Client: The target is phosphoribosylglycinamide formyltransferase from Mycobacteriales.

Target sequence: MSIRQSPRRRSPTDPSRRHRFRPARDRSLRHHYDVPVTSAAHDARVPVVVMASGTGSLMAAILELAATDSASFRVVGVVVDRDCAAADRAIDDGISVILCQLRDYDDRDAWDRGLTAAVDQLAPEWVVTAGFMKILGPSFLARFGGRILNSHPALLPAFPGAHGVADALAYGVKVTGTTVHLVDDGVDTGPILAQRIVEVLPDDTQETLHERIKEVERMLLPETVHAVVTRGVVTDGRKAHIK

Starting minibinder: MTFSADVEPDDDGTTVTFESPANGIRLEVRIAGDEVNAVLLTEEAIGRIRMRASVAIEFLARILERAR

Predicted starting complex, target first:
């Protein structure tokens, strides 16, 4: 069979938008097949899904650790809530991306169910939110609760929520940090697994402080994922520890 | 499990639609050069999937097997 594709080497600017509404057309080259589907090849590494919304520098640190020969986990997919640099970086690394945009769903409950189904299709043992900007809904938490790790750029319980870096800076603390925690029903309230301190410098802006915190997050979060998948987690009420 | 597949080539690439009506599954795949984009339809609208062509066969096979 001679495959004469007429490929335009131009990247599509929004291939998901084009794909969504392309109707099937009856054509003389249309072929129909019955296709058996078999189980995927065995891989002993623990399957992980990473979720991101932004530049993807924290995601990239996780992907880098997963790409090592001795990696304890594999990233089976990246899920994003918007077009973002993290998605492009994952594709460049050969990791498939699922885009679940809130505006593509009838309402937030429909988005929550769609996001849950998308991540469930990837069959992860652990889910890692790495710069994911949406609050996870009840369907997602019901399916993946207890198996979701998040990195927050503050020393929880101080400065929870979307403005943790700005709030720490405005309050005038001299030491802040980052927290890796399990995700529960509340915003940044789940059991803490790991923390690292970060010094606040006299001339810090929100931007310079946040970047210093991200430097530490890029080390701590991949380490914590590795520790969790190899040693497991014990939860006792509000407390947790890595075995 | 088996799927019906309809293949529709055109000038810019190929569209493949996998269906299993008994399982309520439809996967629409667009292959154009090194780019593969897909939409999986089950009871829930699964978002838009982007991947490189080099990983698409293995990835989509896992997706279809899981969706059963």
């Amino acid at each position: 069979m001679s495959i004469r594709q007429s490929p335009r080497r131009r990247s599509p600017t929004d291939p998901s938008r084009r794909h969504r509404f392309r109707p099937a057309r009856d054509r003389s080259l249309r072929h129909h097949y019955d296709v058996p589907v078999t189980s995927a090849a065995h891989d002993a590494r623990v399957p992980v899904v990473v979720m991101a919304s932004g530049t993807g520098s924290l995601m990239a640190a996780i992907l880098e650790l997963a790409a090592t020969d001795s990696a304890s986990f594999r990233v089976v997919g990246v899920v994003v809530d918007r077009d973002c640099a993290a998605a492009d970086r994952a594709i460049d690394d050969g990791i498939s991306v699922i885009l679940c945009q809130l505006r593509d769903y009838d309402d937030r409950d429909a988005w929550d169910r769609g996001l849950t189904a998308a991540v469930d299709q990837l069959a992860p043992e652990w889910v890692v939110t790495a710069g994911f900007m949406k609050i996870l809904g009840p369907s997602f938490l019901a399916r993946f609760g207890g198996r979701i790790l998040n990195s927050h750029p503050a020393l929880l319980p101080a400065f929870p929520g979307a403005h943790g870096v700005a709030d720490a800076l405005a309050y005038g603390v001299k030491v802040t940090g980052t927290t890796v925690h399990l995700v529960d029903d509340g915003v940044d309230t789940g059991p803490i697994l790991a923390q690292r301190i970060v010094e606040v410098l006299p001339d810090d802006t929100q931007e310079t402080l946040h970047e210093r915190i991200k430097e530490v997050e890029r080390m701590l979060l991949p380490e914590t994922v590795h520790a969790v998948v190899t040693r497991g987690v014990v939860t006792d009420g509000r407390k947790a520890h890595i075995k | 499990m088996t799927f019906s597949a309809d293949v529709e080539p055109d000038d810019d690439g190929t569209t493949v639609t996998f269906e299993s009506p008994a399982n309520g599954i439809r996967l629409e795949v667009r292959i154009a050069g090194d780019e593969v984009n897909a939409v999986l339809l089950t009871e829930e609208a699964i978002g838009r999937i982007r991947m490189r062509a080099s990983v698409a066969i293995e990835f989509l096979a896992r997706i279809l097997e899981r969706a059963r």

Consultant: Every structure and binding outcome here is a computational prediction, not a measurement.

Client: Is the Val7 to Thr mutant predicted to be the better binder?

Consultant: Yes, predicted better, so it becomes the running best. The binder's Val7 rests against target Tyr33 and shares a backbone hydrogen bond with target His31. Threonine pairs with target Leu29 instead, and binder Met1 and Thr2 gain hydrogen bonds to target Val35 and Asp34. The benefit may come from this realignment of the first strand.

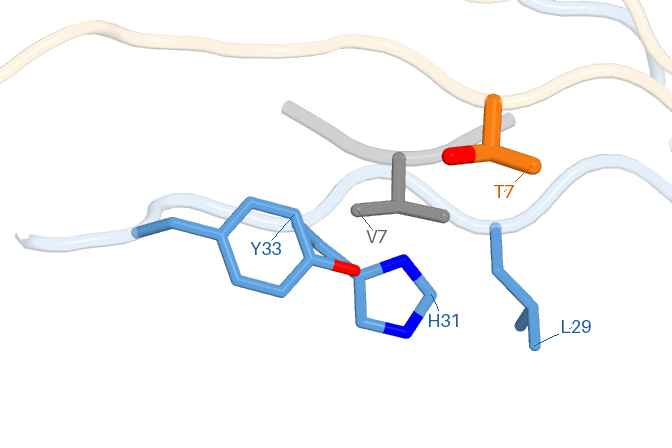
Val7 to Thr, with the old side chain gray, the new one orange, and target Leu29, His31 and Tyr33 blue. Dashes in these pictures mark polar contacts in a single prediction; some don't hold up in repeat predictions, and the text doesn't count them.

Client: Is the mutant with Thr15 to His, Glu43 to Pro, Val55 to Ser and Glu58 to Ser worse than the running best?

Consultant: Yes, it is predicted to be far worse. His15 reaches target Phe21, but Ser58 gives up a salt bridge to target Arg74, and backbone bonds to target Leu29, His31 and Tyr33 disappear. No single change can be blamed.

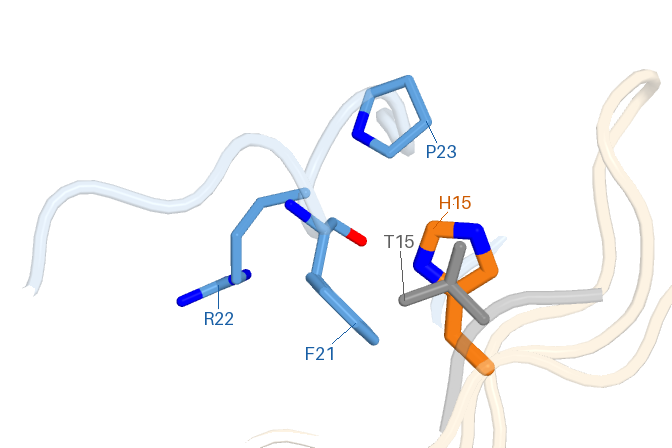
Thr15 to His, with target Phe21, Arg22 and Pro23.

Client: What would you expect from Ile63 to Val?

Consultant: Expect much weaker binding. Ile63, in the binder's helix, lies against target Gln121 and makes a backbone hydrogen bond to it. With valine, no reliable pose emerges, so it is only an inference that isoleucine's extra carbon provides needed packing.

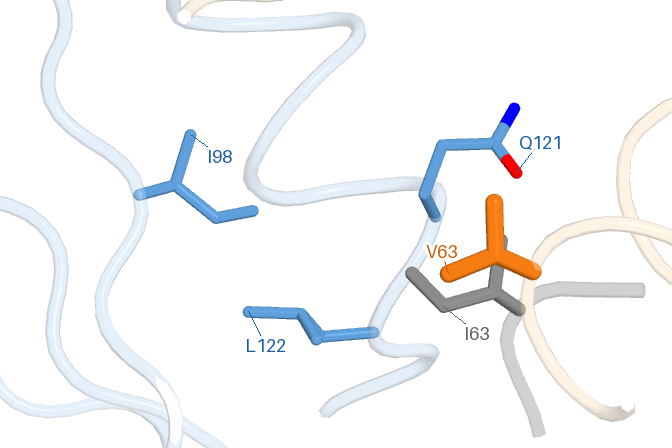
Ile63 to Val, with target Ile98, Gln121 and Leu122.

Client: Does Arg62 to Glu help or hurt?

Consultant: It hurts badly in the prediction. This helix arginine sits near the target's positive Arg74, so reversing its charge looks attractive. But it also touches target Val76 and donates hydrogen bonds to the backbone of target Leu122 and Ala123, which glutamate cannot do. That may be the cause, though the mutant's placement is too uncertain to tell.

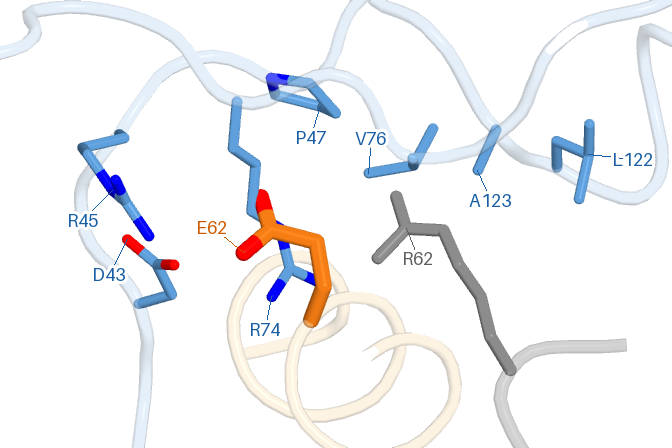
Arg62 to Glu, laid onto the earlier pose, with target Arg74, Val76, Leu122 and Ala123.

Client: What happens to binding with Ala5 to Val, Gly47 to Leu, Glu58 to Asp and Glu65 to Arg?

Consultant: It likely goes up, and all four carry forward. In the binder's fifth strand, Gly47 only grazes the target, whereas leucine nestles against target Ile98, Cys100 and Ala118. Covering that hydrophobic patch plausibly helps, though the change is not isolated. Val5 keeps alanine's contacts, Arg65 leans on target Val37, and Asp58 loses the bridge to target Arg74.

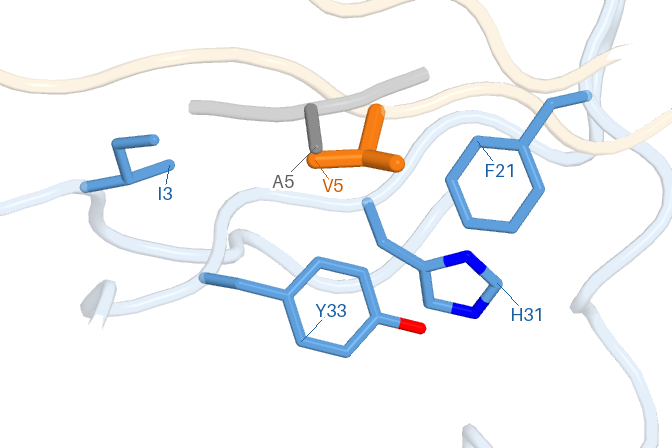
Ala5 to Val, with target His31 and Tyr33.

Client: Give a verdict on Val5 to Phe, Thr15 to Phe, Leu47 to Tyr and Leu64 to Ile: tighter, looser or the same?

Consultant: Much looser, as modelled. Tyr47 trades target Cys100 for Ala117 and Gln121, and binder Glu44 loses its salt bridge to target Arg113, so the ring may be too bulky. However, Ile64 also lets go of target Val35. Phe5 adds packing against target His31, while Phe15 hardly engages.

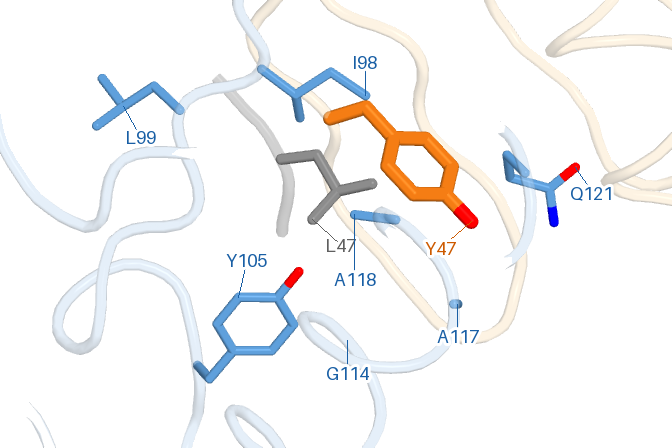
Leu47 to Tyr, with target Ile98, Ala117, Ala118 and Gln121.

Client: Is the mutant with Met1 to Pro, Ser4 to Asp, Asp6 to Thr and Thr15 to Asp predicted to bind better?

Consultant: Yes, predicted better, making it the running best. The changed residues explain little: binder positions 4 and 6 lose contact with target His32 and Arg30, Pro1 skims target Tyr33, and Asp15 has no lasting partner. The gain may lie elsewhere, as binder Arg52 bonds to target Asp92's backbone and binder Leu64 meets target Tyr33.

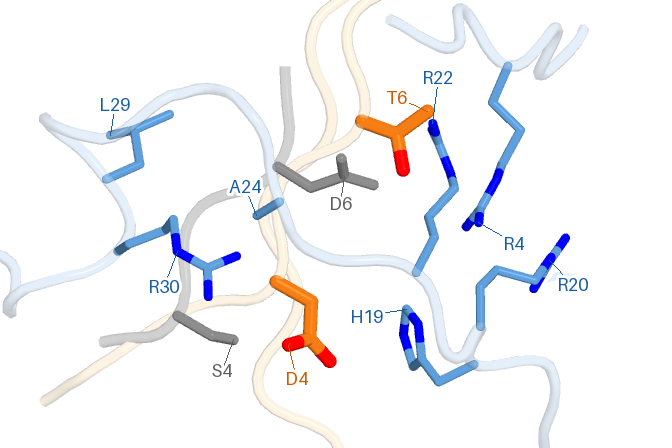
Asp6 to Thr and Ser4 to Asp, with target Arg22, Leu29 and Arg30.

Client: Is the Phe3 to Leu mutant worse than the running best?

Consultant: Yes, it is predicted worse. This loop phenylalanine only brushes target Tyr33, yet with leucine that touch goes, and binder Phe18 and Leu64 lose Tyr33 too. The ring may support their packing indirectly.

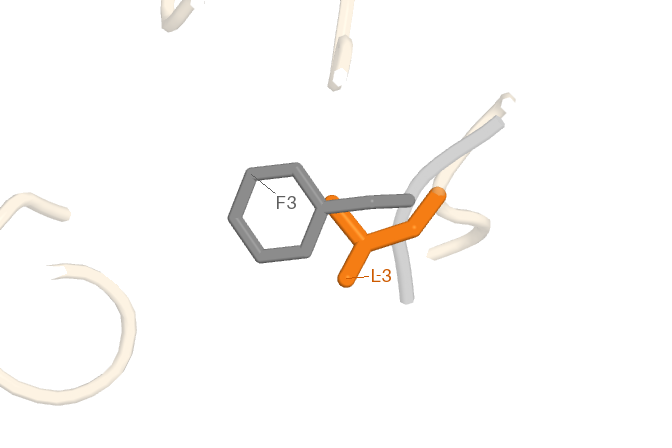
Phe3 to Leu, with the old binder laid onto the new pose.

Client: What would you expect from Thr17 to Val, Arg30 to Tyr, Glu43 to Asp and Leu47 to Thr?

Consultant: Expect far weaker binding. The smaller, more polar Thr47 keeps target Ile98 but loses Cys100 and Ala118, while binder Ile49 and Leu64 lose their packing too. The other three changed positions have little contact before or after, which points to position 47 without proving it.

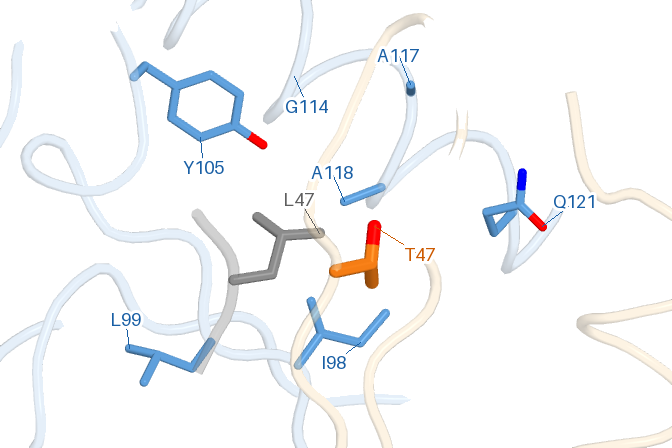
Leu47 to Thr, with target Ile98, Leu99 and Ala118.

Client: Do Asp4 to Leu, Glu44 to Gly, Arg52 to Leu and Asp58 to Ala help or hurt?

Consultant: Neither, by prediction, so the running best stays. Gly44 forfeits the bridge to target Arg113, and Leu52 swaps hydrogen bonds to the target backbone for packing against target Ile91 and Gly94. Leu4 and Ala58 make little or no contact. A new salt bridge from binder Asp10 to target Arg25 may help offset the losses.

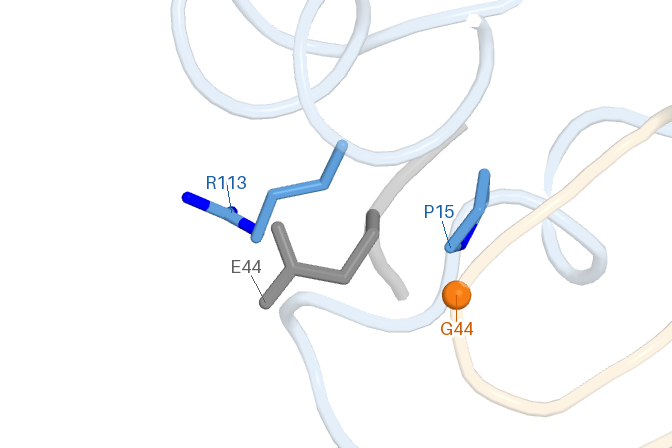
Glu44 to Gly, with target Pro15 and Arg113.

Client: What happens to binding with Glu19 to Asp?

Consultant: It likely stays put, and the change is not kept. Neither acid at this second-strand position holds on to the target, and binder Leu64 slips off target Tyr33 without evident cost.

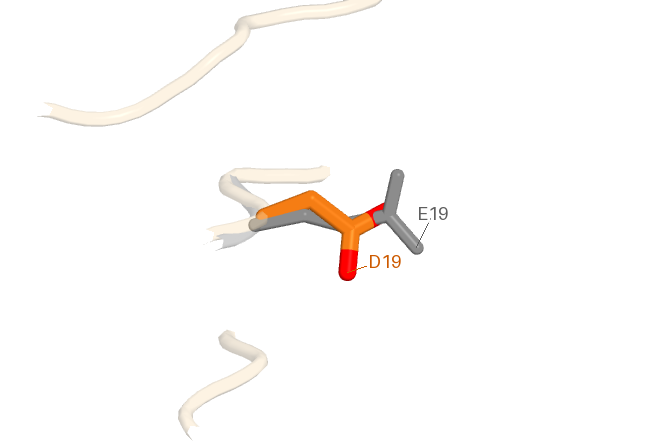
Glu19 to Asp, with the old binder laid onto the new pose.

Client: What is your verdict on Ala45 to Met, Arg48 to Gln, Leu64 to Ile and Ala67 to His?

Consultant: Predicted looser. Gln48 preserves the backbone pairing with target Leu99 but, being neutral, loses the salt bridge to target Asp104. Bridges to target Arg113 and Asp120 also go, and Ile64 leaves target Tyr33. These losses seem to outweigh Met45's new packing against target Ala117, Ala118 and Gln121, and His67's backbone bond to that glutamine.

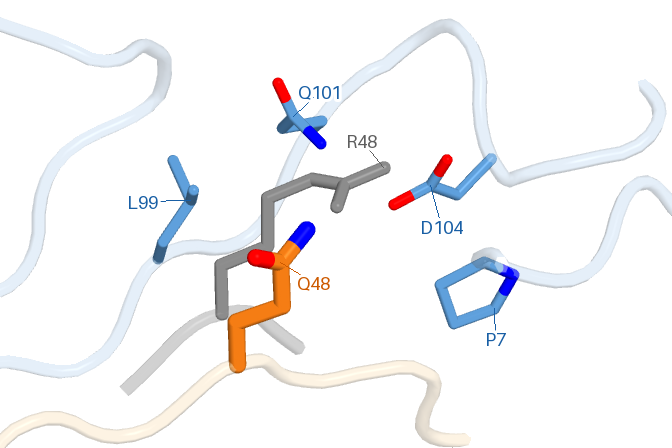
Arg48 to Gln, with target Leu99, Gln101 and Asp104.

Client: Is the mutant with Phe18 to Glu, Glu35 to Thr, Ala61 to Met and Arg62 to Glu predicted to bind better?

Consultant: No, predicted far worse. The binder sits differently, Phe18's packing against target Tyr33 is gone, and none of the new residues finds a stable partner. Arg62 to Glu is already damaging alone in an earlier mutant, so it may contribute here.

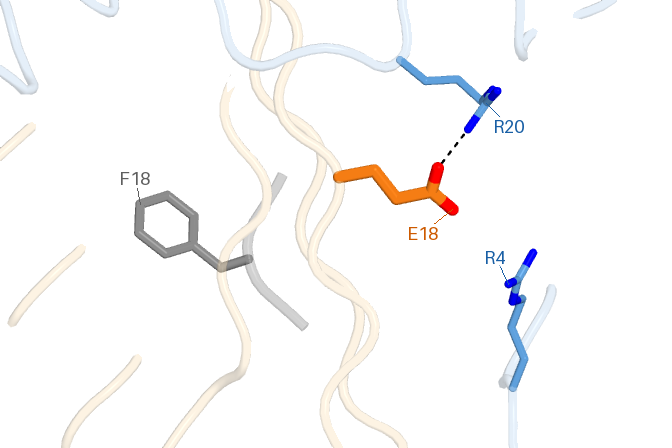
Phe18 to Glu, with the old binder laid onto the new pose and target Arg4 and Arg20 drawn.

Client: Is the Glu35 to Asp mutant worse than the running best?

Consultant: No, it is computed to be equivalent, and is not adopted. The shorter acid in the fourth strand loses only a glancing touch on target Ile91. Elsewhere, binder Arg52 loses its bond to target Asp92, while binder Asp15 gains a bridge to target Arg25.

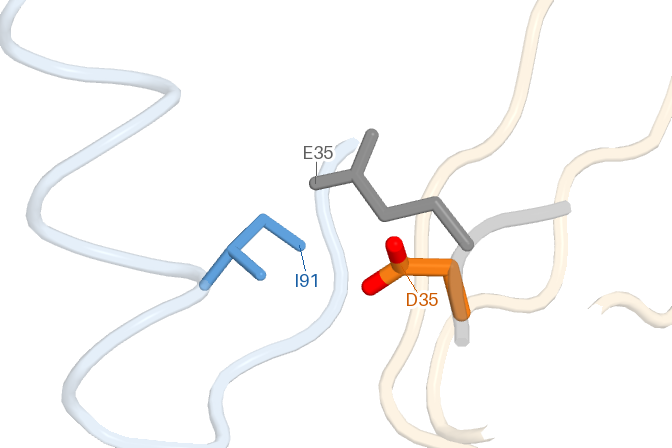
Glu35 to Asp, with target Ile91.

Client: What would you expect from Arg26 to Glu?

Consultant: Expect roughly unchanged binding, so the running best stands. This third-strand position has no persistent target contact with either charge, which probably explains the tolerance.

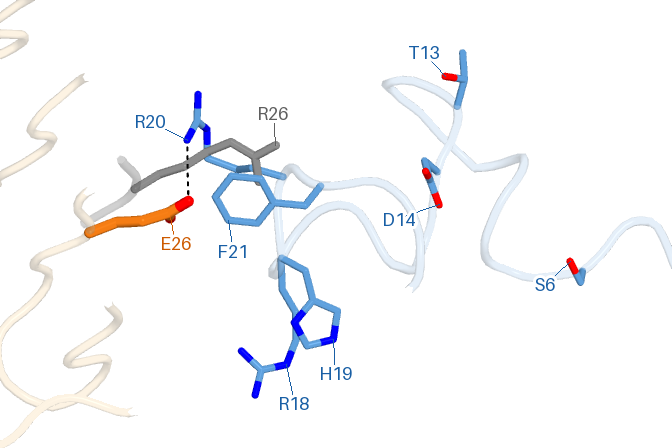
Arg26 to Glu, with target Asp14, Arg18 and Arg20.

Client: Which design is best overall?

Consultant: The one combining Val7 to Thr with the two accepted sets of four changes, leaving Pro1, Asp4, Val5, Thr6, Thr7, Asp15, Leu47, Asp58 and Arg65. It is predicted to bind far better than the start, with a confidently modelled interface.

Final sequence: PTFDVTTEPDDDGTDVTFESPANGIRLEVRIAGDEVNAVLLTEEAILRIRMRASVAIDFLARILRRAR

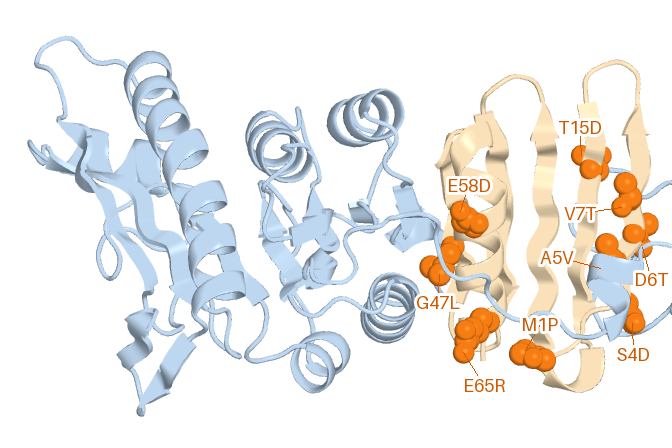
The final complex, with the target pale blue, the binder pale orange and side chains that differ from the start as orange spheres.

Client: What does this target want from a binder?

Consultant: The predictions favor a fifth strand whose Arg48 and Arg50 pair with the backbone of target Leu99 and Val97 while forming salt bridges to target Asp104 and Asp88. At binder position 47, they favor a medium-sized hydrophobic side chain covering target Ile98, Cys100 and Ala118. Designs with leucine beat those with glycine, threonine or tyrosine, though always alongside other changes.

In the binder's helix, they favor keeping Arg62, despite the like charge nearby, and Ile63 against target Gln121. Binder Phe59 on target Leu122 and binder Arg66 bridging to target Asp120 also carry the interface, though neither is varied. Around target Tyr33, they favor retaining the binder's aromatic Phe3 and probably Phe18.

They argue against shortening Ile63, making position 62 acidic or shedding several salt bridges together, whereas binder positions 19, 26 and 35 tolerate their single changes without gain.